# Side-chain swaps in a minibinder against a nematode galectin

## The starting design and how it sits

The target is a galectin from Meloidogyne graminicola, possibly a single domain of the protein. Every structure here is computed, and every rise, fall or tie in binding is an estimate rather than a measurement.

Target sequence: MKMIAIILLINWLSISIEAKYCNNPIVILNKTIPQIIDFVKIKYGKGLDNDKRIIIVGIPTNETNSFAVNLAEEGELFKTADVPFHFNPRFGYEQVVVRNSWTKSSGWGIEERYGGFPFAIDQPFILELFPISRRFPGLSIYINNKYFSSFRRYSFYEITQLEINGAIELSSITLCNGPRQPYEKK

Starting binder: MKSVEDVFEDALNAFEADPNAKTAKKGLKALKKAIKEHGDDSSEAKFYVLLFEDILESVEDQE

The two are predicted to dock like this:
């Protein structure tokens, strides 16, 4: 049992204002890798709107020098389903977090590699993904309770799948859905 | 007069075009000004400020 990981998750959530509340959580008990979660099947619902946040806790491993988190539309990823968001920390010769999109019509776009490398083999991380705004599409990426970057290439309104694969030991996936909590201005 | 959401999007675009503490501070200042001018106390406006404060903290940690 990973008591230390549970304590770290509680501490991270208690520190982060945005992680303070997770409305209507769906907790995924399956920790196998690779894993595909069908948002429609589990009643999380199609699309990422402002009420949604995805929280992934995991530990990178040294087996293949990378892991990936993908948000995909309906269909077979990288074949019949567009993958608007591909998130790929790479631990090899060059340590980089690659973000990209893949579409049926064009394949891979241009990689976004900026923002540093806040991952380490055998060290737990918390990844949070949530929409930026109701008015324009975009995803905010937080790693270990710190802003990492935004990804604003394509709309996420048609997302139905979360896939996790590669060199990662999954600790938890939590899917939040419900109005954001009001909070006092700083 | 630009809406709070328009100011937020403009600030985010400006930051992403040139990521540094100056563009983050400029964005946060413009956002807070627009919120005050509109009297906007919505949870979304508070969320935009929190996001930009986190952006600024992130880039200042790199300096």
């Amino acid at each position: 049992m990973k008591m230390i990981a549970i304590i770290l998750l509680i501490n991270w959530l208690s520190i982060s204002i945005e992680a303070k509340y997770c409305n209507n959580p769906i907790v995924i008990l399956n920790k196998t890798i690779p894993q595909i979660i069908d948002f429609v099947k589990i009643k999380y619902g199609k699309g990422l709107d402002n009420d949604k946040r995805i929280i992934i806790v995991g530990i990178p491993t040294n087996e293949t020098n990378s892991f990936a988190v993908n948000l995909a539309e309906e269909g077979e990823l990288f074949k019949t389903a567009d993958v608007p968001f591909h998130f790929n920390p790479r631990f090899g010769y060059e340590q980089v977090v690659v973000r990209n999109s893949w579409t049926k019509s064009s394949g891979w776009g241009i990689e976004e590699r900026y923002g540093g490398f806040p991952f380490a083999i055998d060290q737990p991380f918390i990844l949070e993904l949530f929409p930026i705004s109701r008015r324009f599409p975009g995803l905010s990426i937080y790693i270990n309770n710190k802003y990492f970057s935004s990804f604003r290439r394509y709309s996420f309104y048609e997302i139905t799948q979360l896939e996790i694969n590669g060199a990662i030991e999954l600790s938890s996936i939590t899917l939040c859905n419900g109005p954001r909590q009001p909070y006092e201005k700083k | 007069m630009k809406s709070v959401e328009d100011v937020f999007e403009d600030a985010l675009n400006a930051f992403e075009a040139d990521p540094n503490a100056k563009t983050a501070k400029k964005g946060l200042k413009a956002l807070k000004k627009a919120i005050k001018e509109h009297g906007d106390d919505s949870s979304e406006a508070k969320f935009y400020v929190l996001l930009f404060e986190d952006i600024l903290e992130s880039v200042e940690d790199q300096e």

The 63-residue binder meets the target with its first and third helices. On helix 1, F8, E9 and L12 gather around target F136, with F8 and L12 also touching target I132. Binder E5 and D6 meet target R135, while N13 and E16 engage target R152.

On helix 3, F47 rests against target F130 and R180, and L50 against target Y183. Binder L51, D54, I55 and S58 cover target Y142 and Y147, and D61 pairs with target K146.

Each step alters the running best, initially this design. Swapped residues always belong to the binder.

## Step 1: E9D

E9 in helix 1 lies against target F136. The predicted binding call for E9D is a large loss. No reliable pose emerges. Aspartate keeps the charge but is one carbon shorter, so it may offer the ring too little surface.

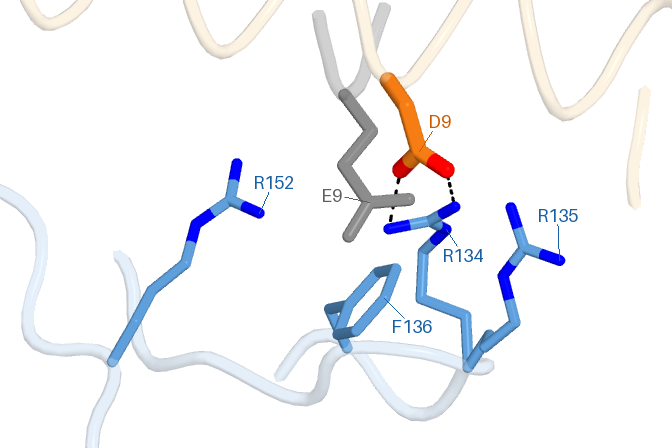
E9D near target R135, F136 and R152, with the old side chain gray, the new one orange and target residues blue. The close-ups each come from a single predicted structure, whose polar contacts are dashed; only those that persist from model to model count as bonds in the text.

## Step 2: L51R

L51 in helix 3 sits against target Y142 and Y147. Compared with the running best, the variant is predicted to bind more weakly.

The arginine keeps Y142, forms a salt bridge with target E128 and makes a backbone hydrogen bond with target Y183. However, it leaves Y147 and approaches the like-charged target R53. The pose shifts, and binder F8 loses its packing. This site probably suits an uncharged side chain.

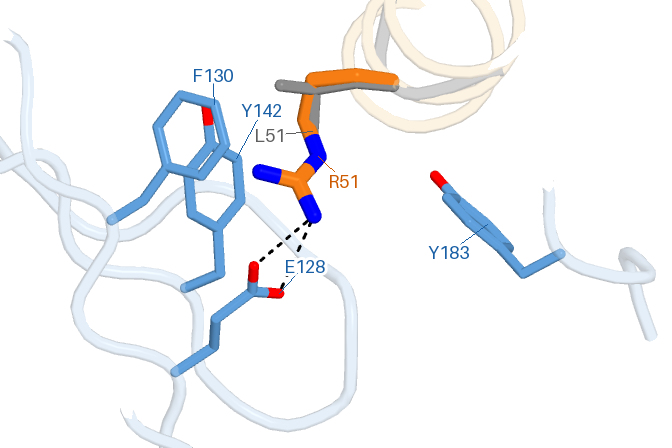
L51R near target E128, F130, Y142 and Y183, with the old binder laid onto the new pose.

## Step 3: N13D

N13 in helix 1 hydrogen-bonds to target R152. Placed in the running best, N13D shifts predicted binding sharply downward. The model settles on no clear pose. An acid beside an arginine looks attractive, and the contacts do not explain the result.

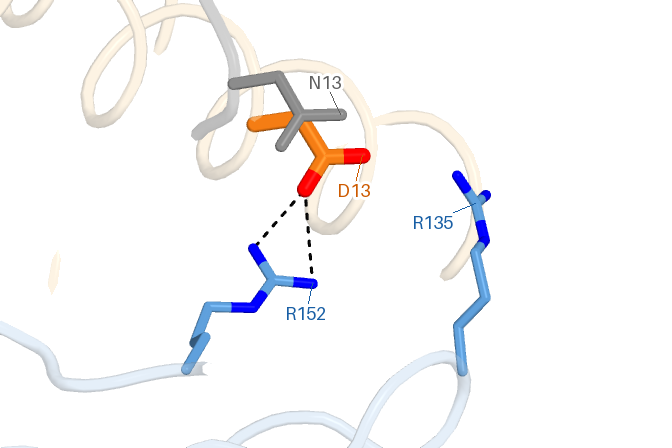
N13D beside target R135 and R152.

## Step 4: L12F

L12 in helix 1 touches target I132, F136 and R152. L12F is predicted to be a major setback.

The ring keeps I132 and F136 but loses R152, and the binder moves. Helix 1 gains contacts, while binder L51 leaves both target tyrosines and Y48 loses its hydrogen bond to target S133. Extra bulk on one helix may unseat the other.

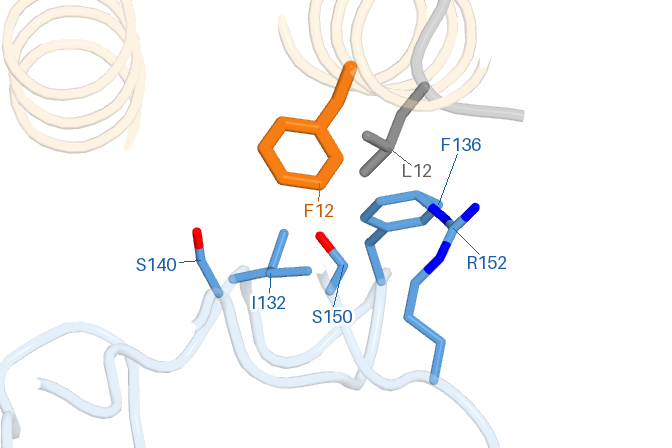
L12F among target I132, F136, S150 and R152.

## Step 5: I35V and D54Q

I35 in helix 2 has no lasting target contact, while D54 in helix 3 touches and hydrogen-bonds to target Y142. With both swaps, computed binding is far down. No dependable pose appears. Glutamine may disturb the hydrogen bond, or valine the binder's own packing, but the effects cannot be separated.

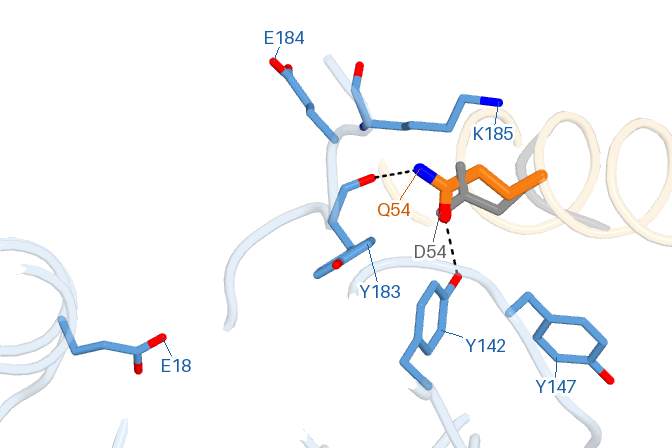
D54Q near target Y142, Y147 and K185.

## Step 6: S58I

S58 in helix 3 lies against target Y147. The predicted call for S58I is a large loss. The variant finds no convincing placement, perhaps because a branched side chain needs more room than this spot allows.

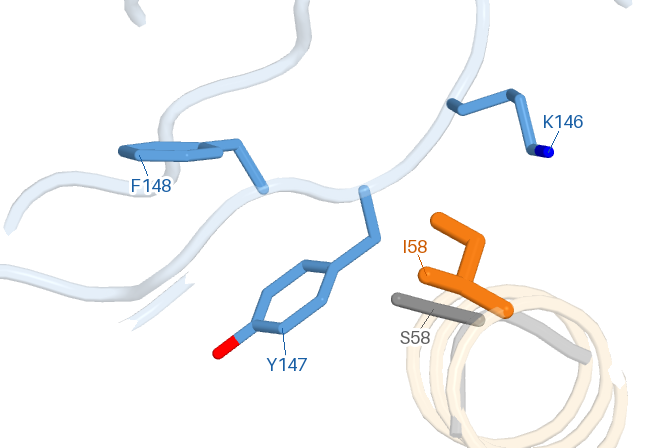
S58I near target K146, Y147 and F148, with the variant laid onto the earlier pose.

## Step 7: E44F and S58P

In helix 3, E44 hydrogen-bonds to target N50 and pairs with target R134, while S58 touches target Y147. This variant is expected to bind far more weakly than the running best, and its pose is uncertain. Phenylalanine cannot make those polar bonds, and proline tends to break helices, so either could be responsible.

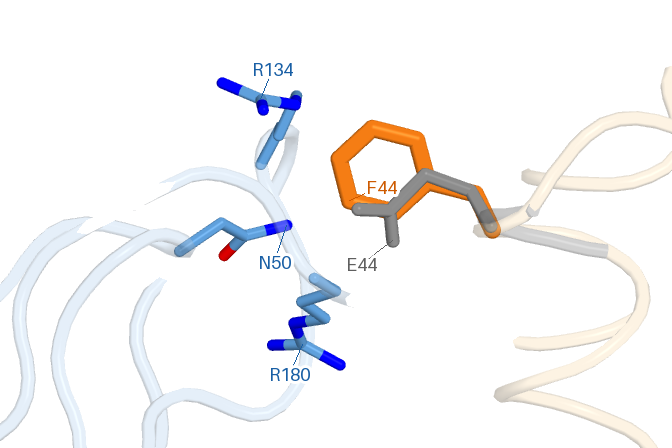
E44F near target N50, R134 and R180, with the variant laid onto the earlier pose.

## Step 8: P19H and Y48Q

Loop residue P19 makes no regular target contact, and Y48 in helix 3 hydrogen-bonds to target S133. Together, the swaps shift predicted binding favorably, and both enter the running best.

H19 reaches target Y114, while Q48 holds no stable contact. Binder L51 also picks up target I132, and Q62 bonds to the backbone of target G115. The new ring contact may help, but neither swap is tested alone.

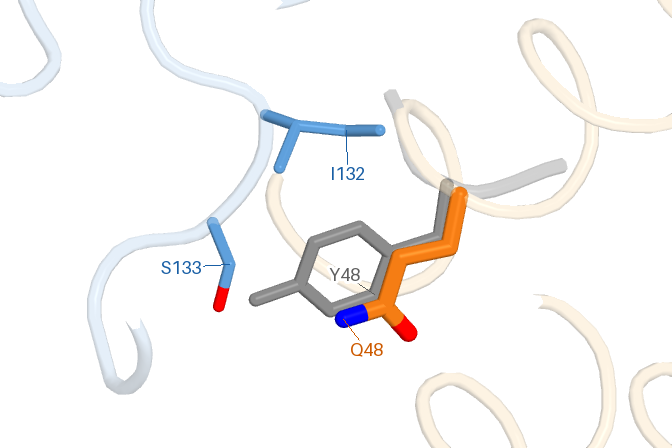
Y48Q beside target I132 and S133.

## Step 9: F8Y, E9W and I55Y

F8 and E9 in helix 1 touch target F136, and I55 in helix 3 touches target Y147. The trio is predicted to be a severe setback. No trustworthy pose results. All three side chains grow, so crowding is plausible, though its source is unclear.

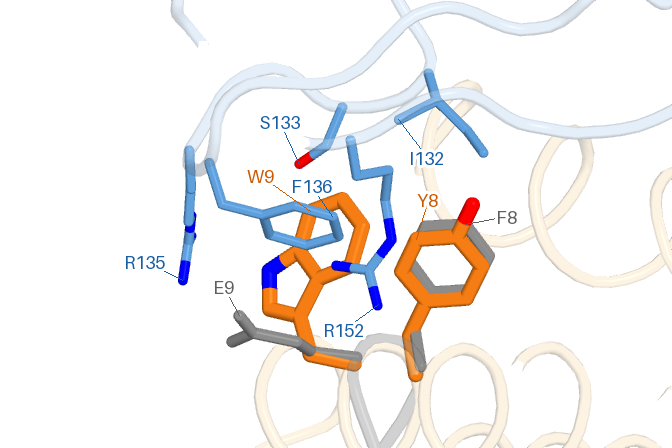
F8Y and E9W near target I132, R135 and F136, with the variant laid onto the earlier pose.

## Step 10: N13D, E16D and L50M

N13 and E16 in helix 1 engage target R152, while L50 in helix 3 rests on target P182 and Y183. With these swaps, modelled binding is down against the running best.

Both aspartates form salt bridges with R152, and methionine keeps leucine's partners. Binder E9 gains target R135, but F8 and L12 lose target F136. The new charge pairs may not repay that lost packing.

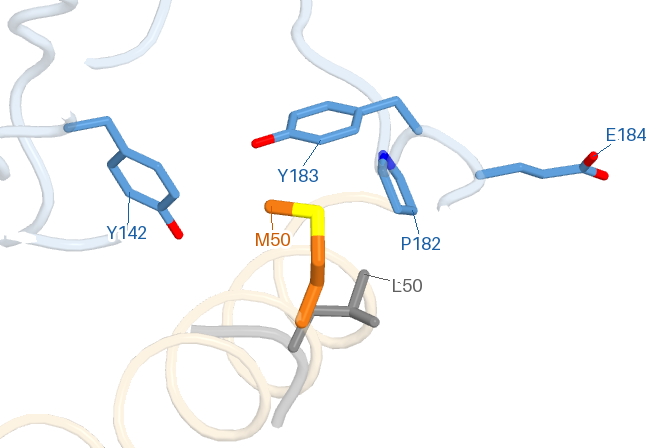
L50M near target Y142, P182 and Y183.

## Step 11: Q62E

Q62, at the end of helix 3, hydrogen-bonds to the backbone of target G115. The predicted call is essentially no change, and the running best stays.

That bond disappears, as does a salt bridge between binder D54 and target K185. Both probably contribute little.

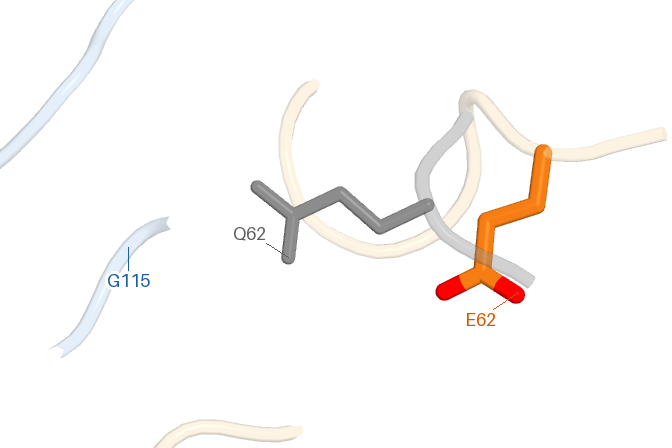
Q62E beside target G115.

## Step 12: E16Y

E16 in helix 1 forms a salt bridge with target R152. Against the running best, E16Y is predicted to bind much more weakly.

Tyrosine lies against R152 and hydrogen-bonds to its backbone and to target E112. The charge pair is gone, however, and binder F8 and L12 lose target F136. The new bonds apparently cannot compensate.

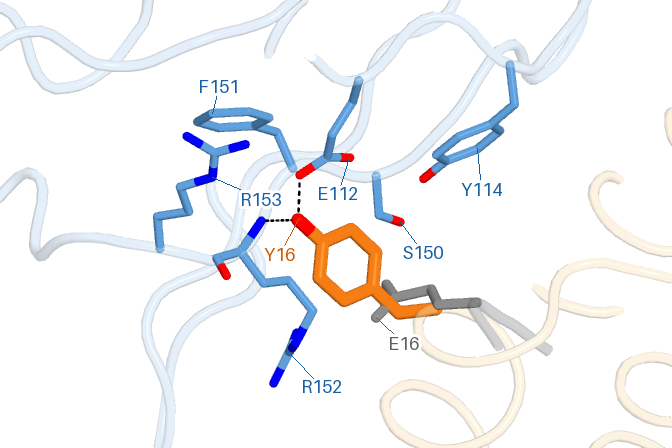
E16Y near target E112, Y114 and R152.

## Step 13: F8L

F8 in helix 1 rests on target F136. Placed in the running best, F8L shifts predicted binding favorably and is carried forward.

Leucine keeps F136. Binder E57 gains a salt bridge with target K185, while E44 loses target R134 and L51 loses target I132. This lone swap earns the credit, perhaps because leucine fits against the ring more easily.

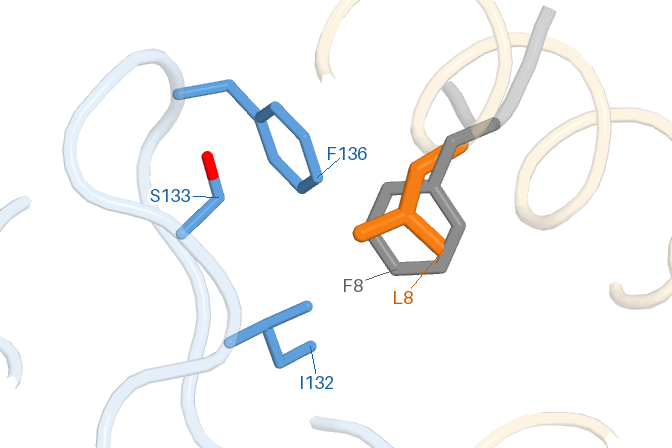
F8L near target I132, S133 and F136.

## Step 14: N13D and Q48Y

N13 in helix 1 hydrogen-bonds to target R152, while Q48 in helix 3 only grazes target I132 and S133. The pair is predicted to be a large setback.

D13 pairs with R152 and Y48 touches S133, but binder E57 loses target K185. These contacts hardly explain the size of the drop. Suspicion falls on N13D, which also lowers predicted binding alone.

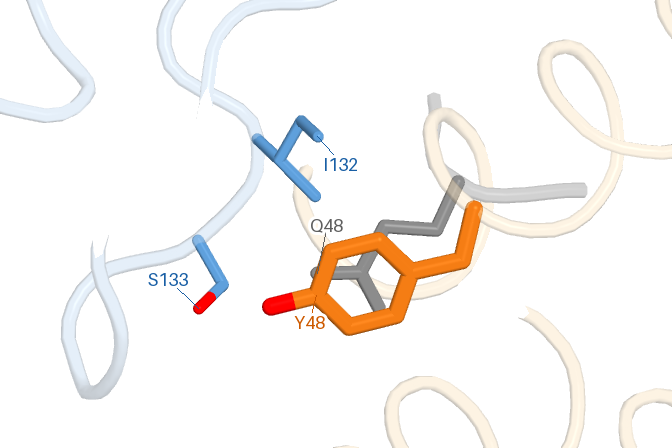
Q48Y beside target I132 and S133.

## Step 15: E9K, E16D and D18K

In helix 1, E9 touches target F136 and E16 pairs with target R152, while loop residue D18 has no persistent contact. With all three swaps, computed binding is far down.

K9 and D16 keep the old partners, and K18 stays unengaged. Binder F47 gains target P182, but D6, E44 and K46 lose target R135, N50 and P182, respectively. Added positive charge may suit this arginine-rich surface poorly, though no swap is isolated.

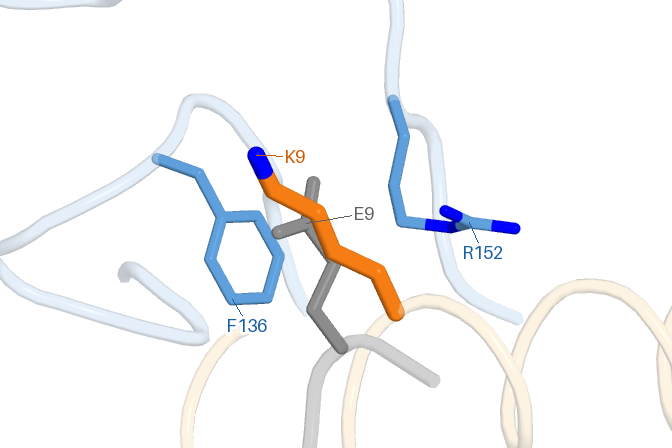
E9K near target F136 and R152.

## Step 16: Q48Y, L50R and V59A

In helix 3, Q48 brushes target I132 and S133, L50 touches target P182, Y183 and K185, and V59 has no lasting contact. The variant is predicted to bind more tightly and becomes the running best.

Y48 touches and hydrogen-bonds to S133. R50 lies along Y183 and bonds to its backbone, while A59 stays clear. Binder E5 gains a salt bridge with target R135, and S58 bonds to the backbone of target Y147. Arginine's long stem and polar tip may suit Y183, but the credit belongs to the set.

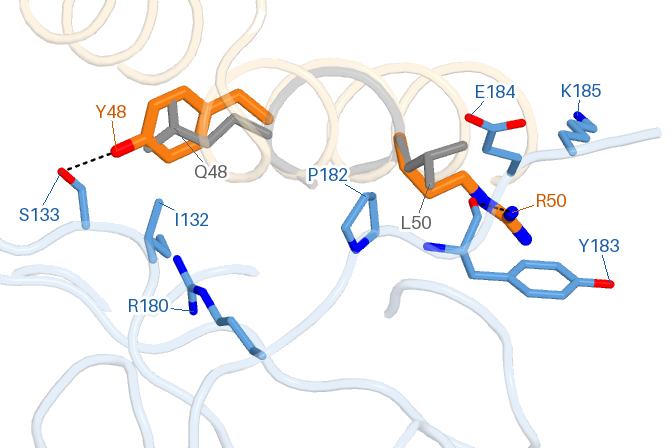
L50R and Q48Y near target S133, P182, Y183 and K185.

## Step 17: E16F and R50F

E16 in helix 1 pairs with target R152, and R50 in helix 3 holds target Y183. The predicted call is a large loss, with no credible pose. Phenylalanine can supply neither the salt bridge nor the hydrogen bond, and either absence could matter.

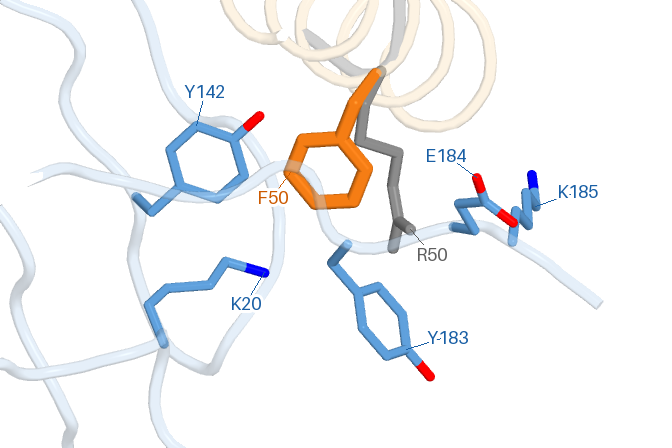
R50F near target Y142, Y183 and K185, with the variant laid onto the earlier pose.

## Step 18: L8I and F47Y

L8 in helix 1 touches target F136, and F47 in helix 3 rests on target F130 and R180. This variant is expected to bind far more weakly than the running best, and its placement is unresolved. Isoleucine's earlier branch or tyrosine's hydroxyl may spoil a close fit.

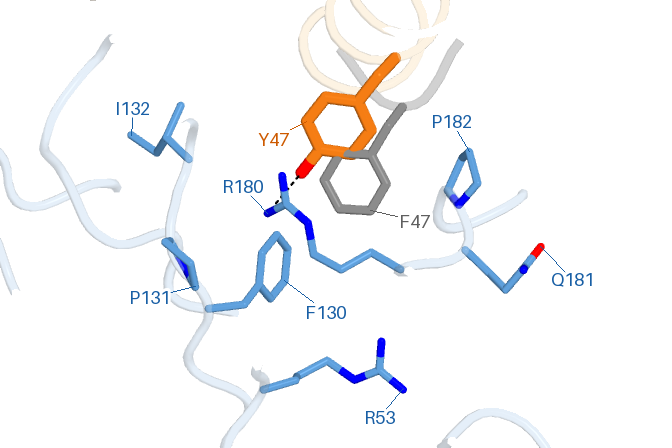
F47Y near target F130, R180 and P182.

## The resulting design

The overall best comes from step 16. It carries F8L, P19H, L50R and V59A, with Y48 restored. Its modelled interface is confident, and its predicted binding is far better than the start's.

Final binder: MKSVEDVLEDALNAFEADHNAKTAKKGLKALKKAIKEHGDDSSEAKFYVRLFEDILESAEDQE

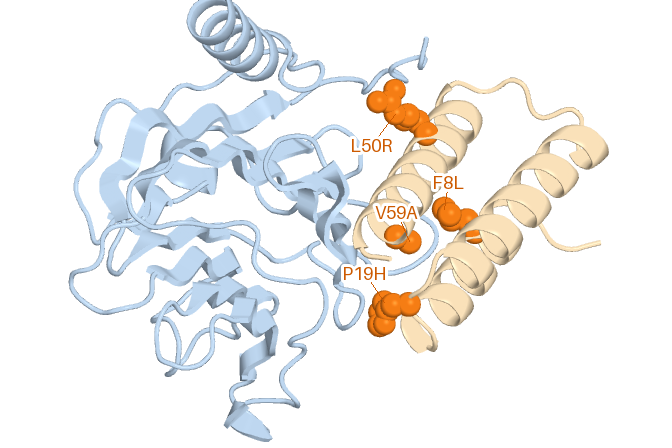
The final complex, with the target pale blue, the binder pale orange and side chains that differ from the start as orange spheres.

## What this target wants

On helix 1, the predictions favor leucines at 8 and 12 and glutamate at 9 around target F136, with N13 and E16 facing target R152. Aspartate at 13 and aromatics at 16 appear only in designs predicted to bind more weakly.

On helix 3, they favor keeping F47 against target F130, nonpolar L51 and I55 on the tyrosine patch, D54 at target Y142 and a small serine at 58. H19 at target Y114, Y48 at target S133 and R50 at target Y183 belong to favorable combinations, although their individual worth is unknown.

The predictions argue against extra bulk at 12 or 58, arginine at 51 and a shorter acid at 9. They also discourage gaining polar bonds at the expense of packing on target F136 and Y147.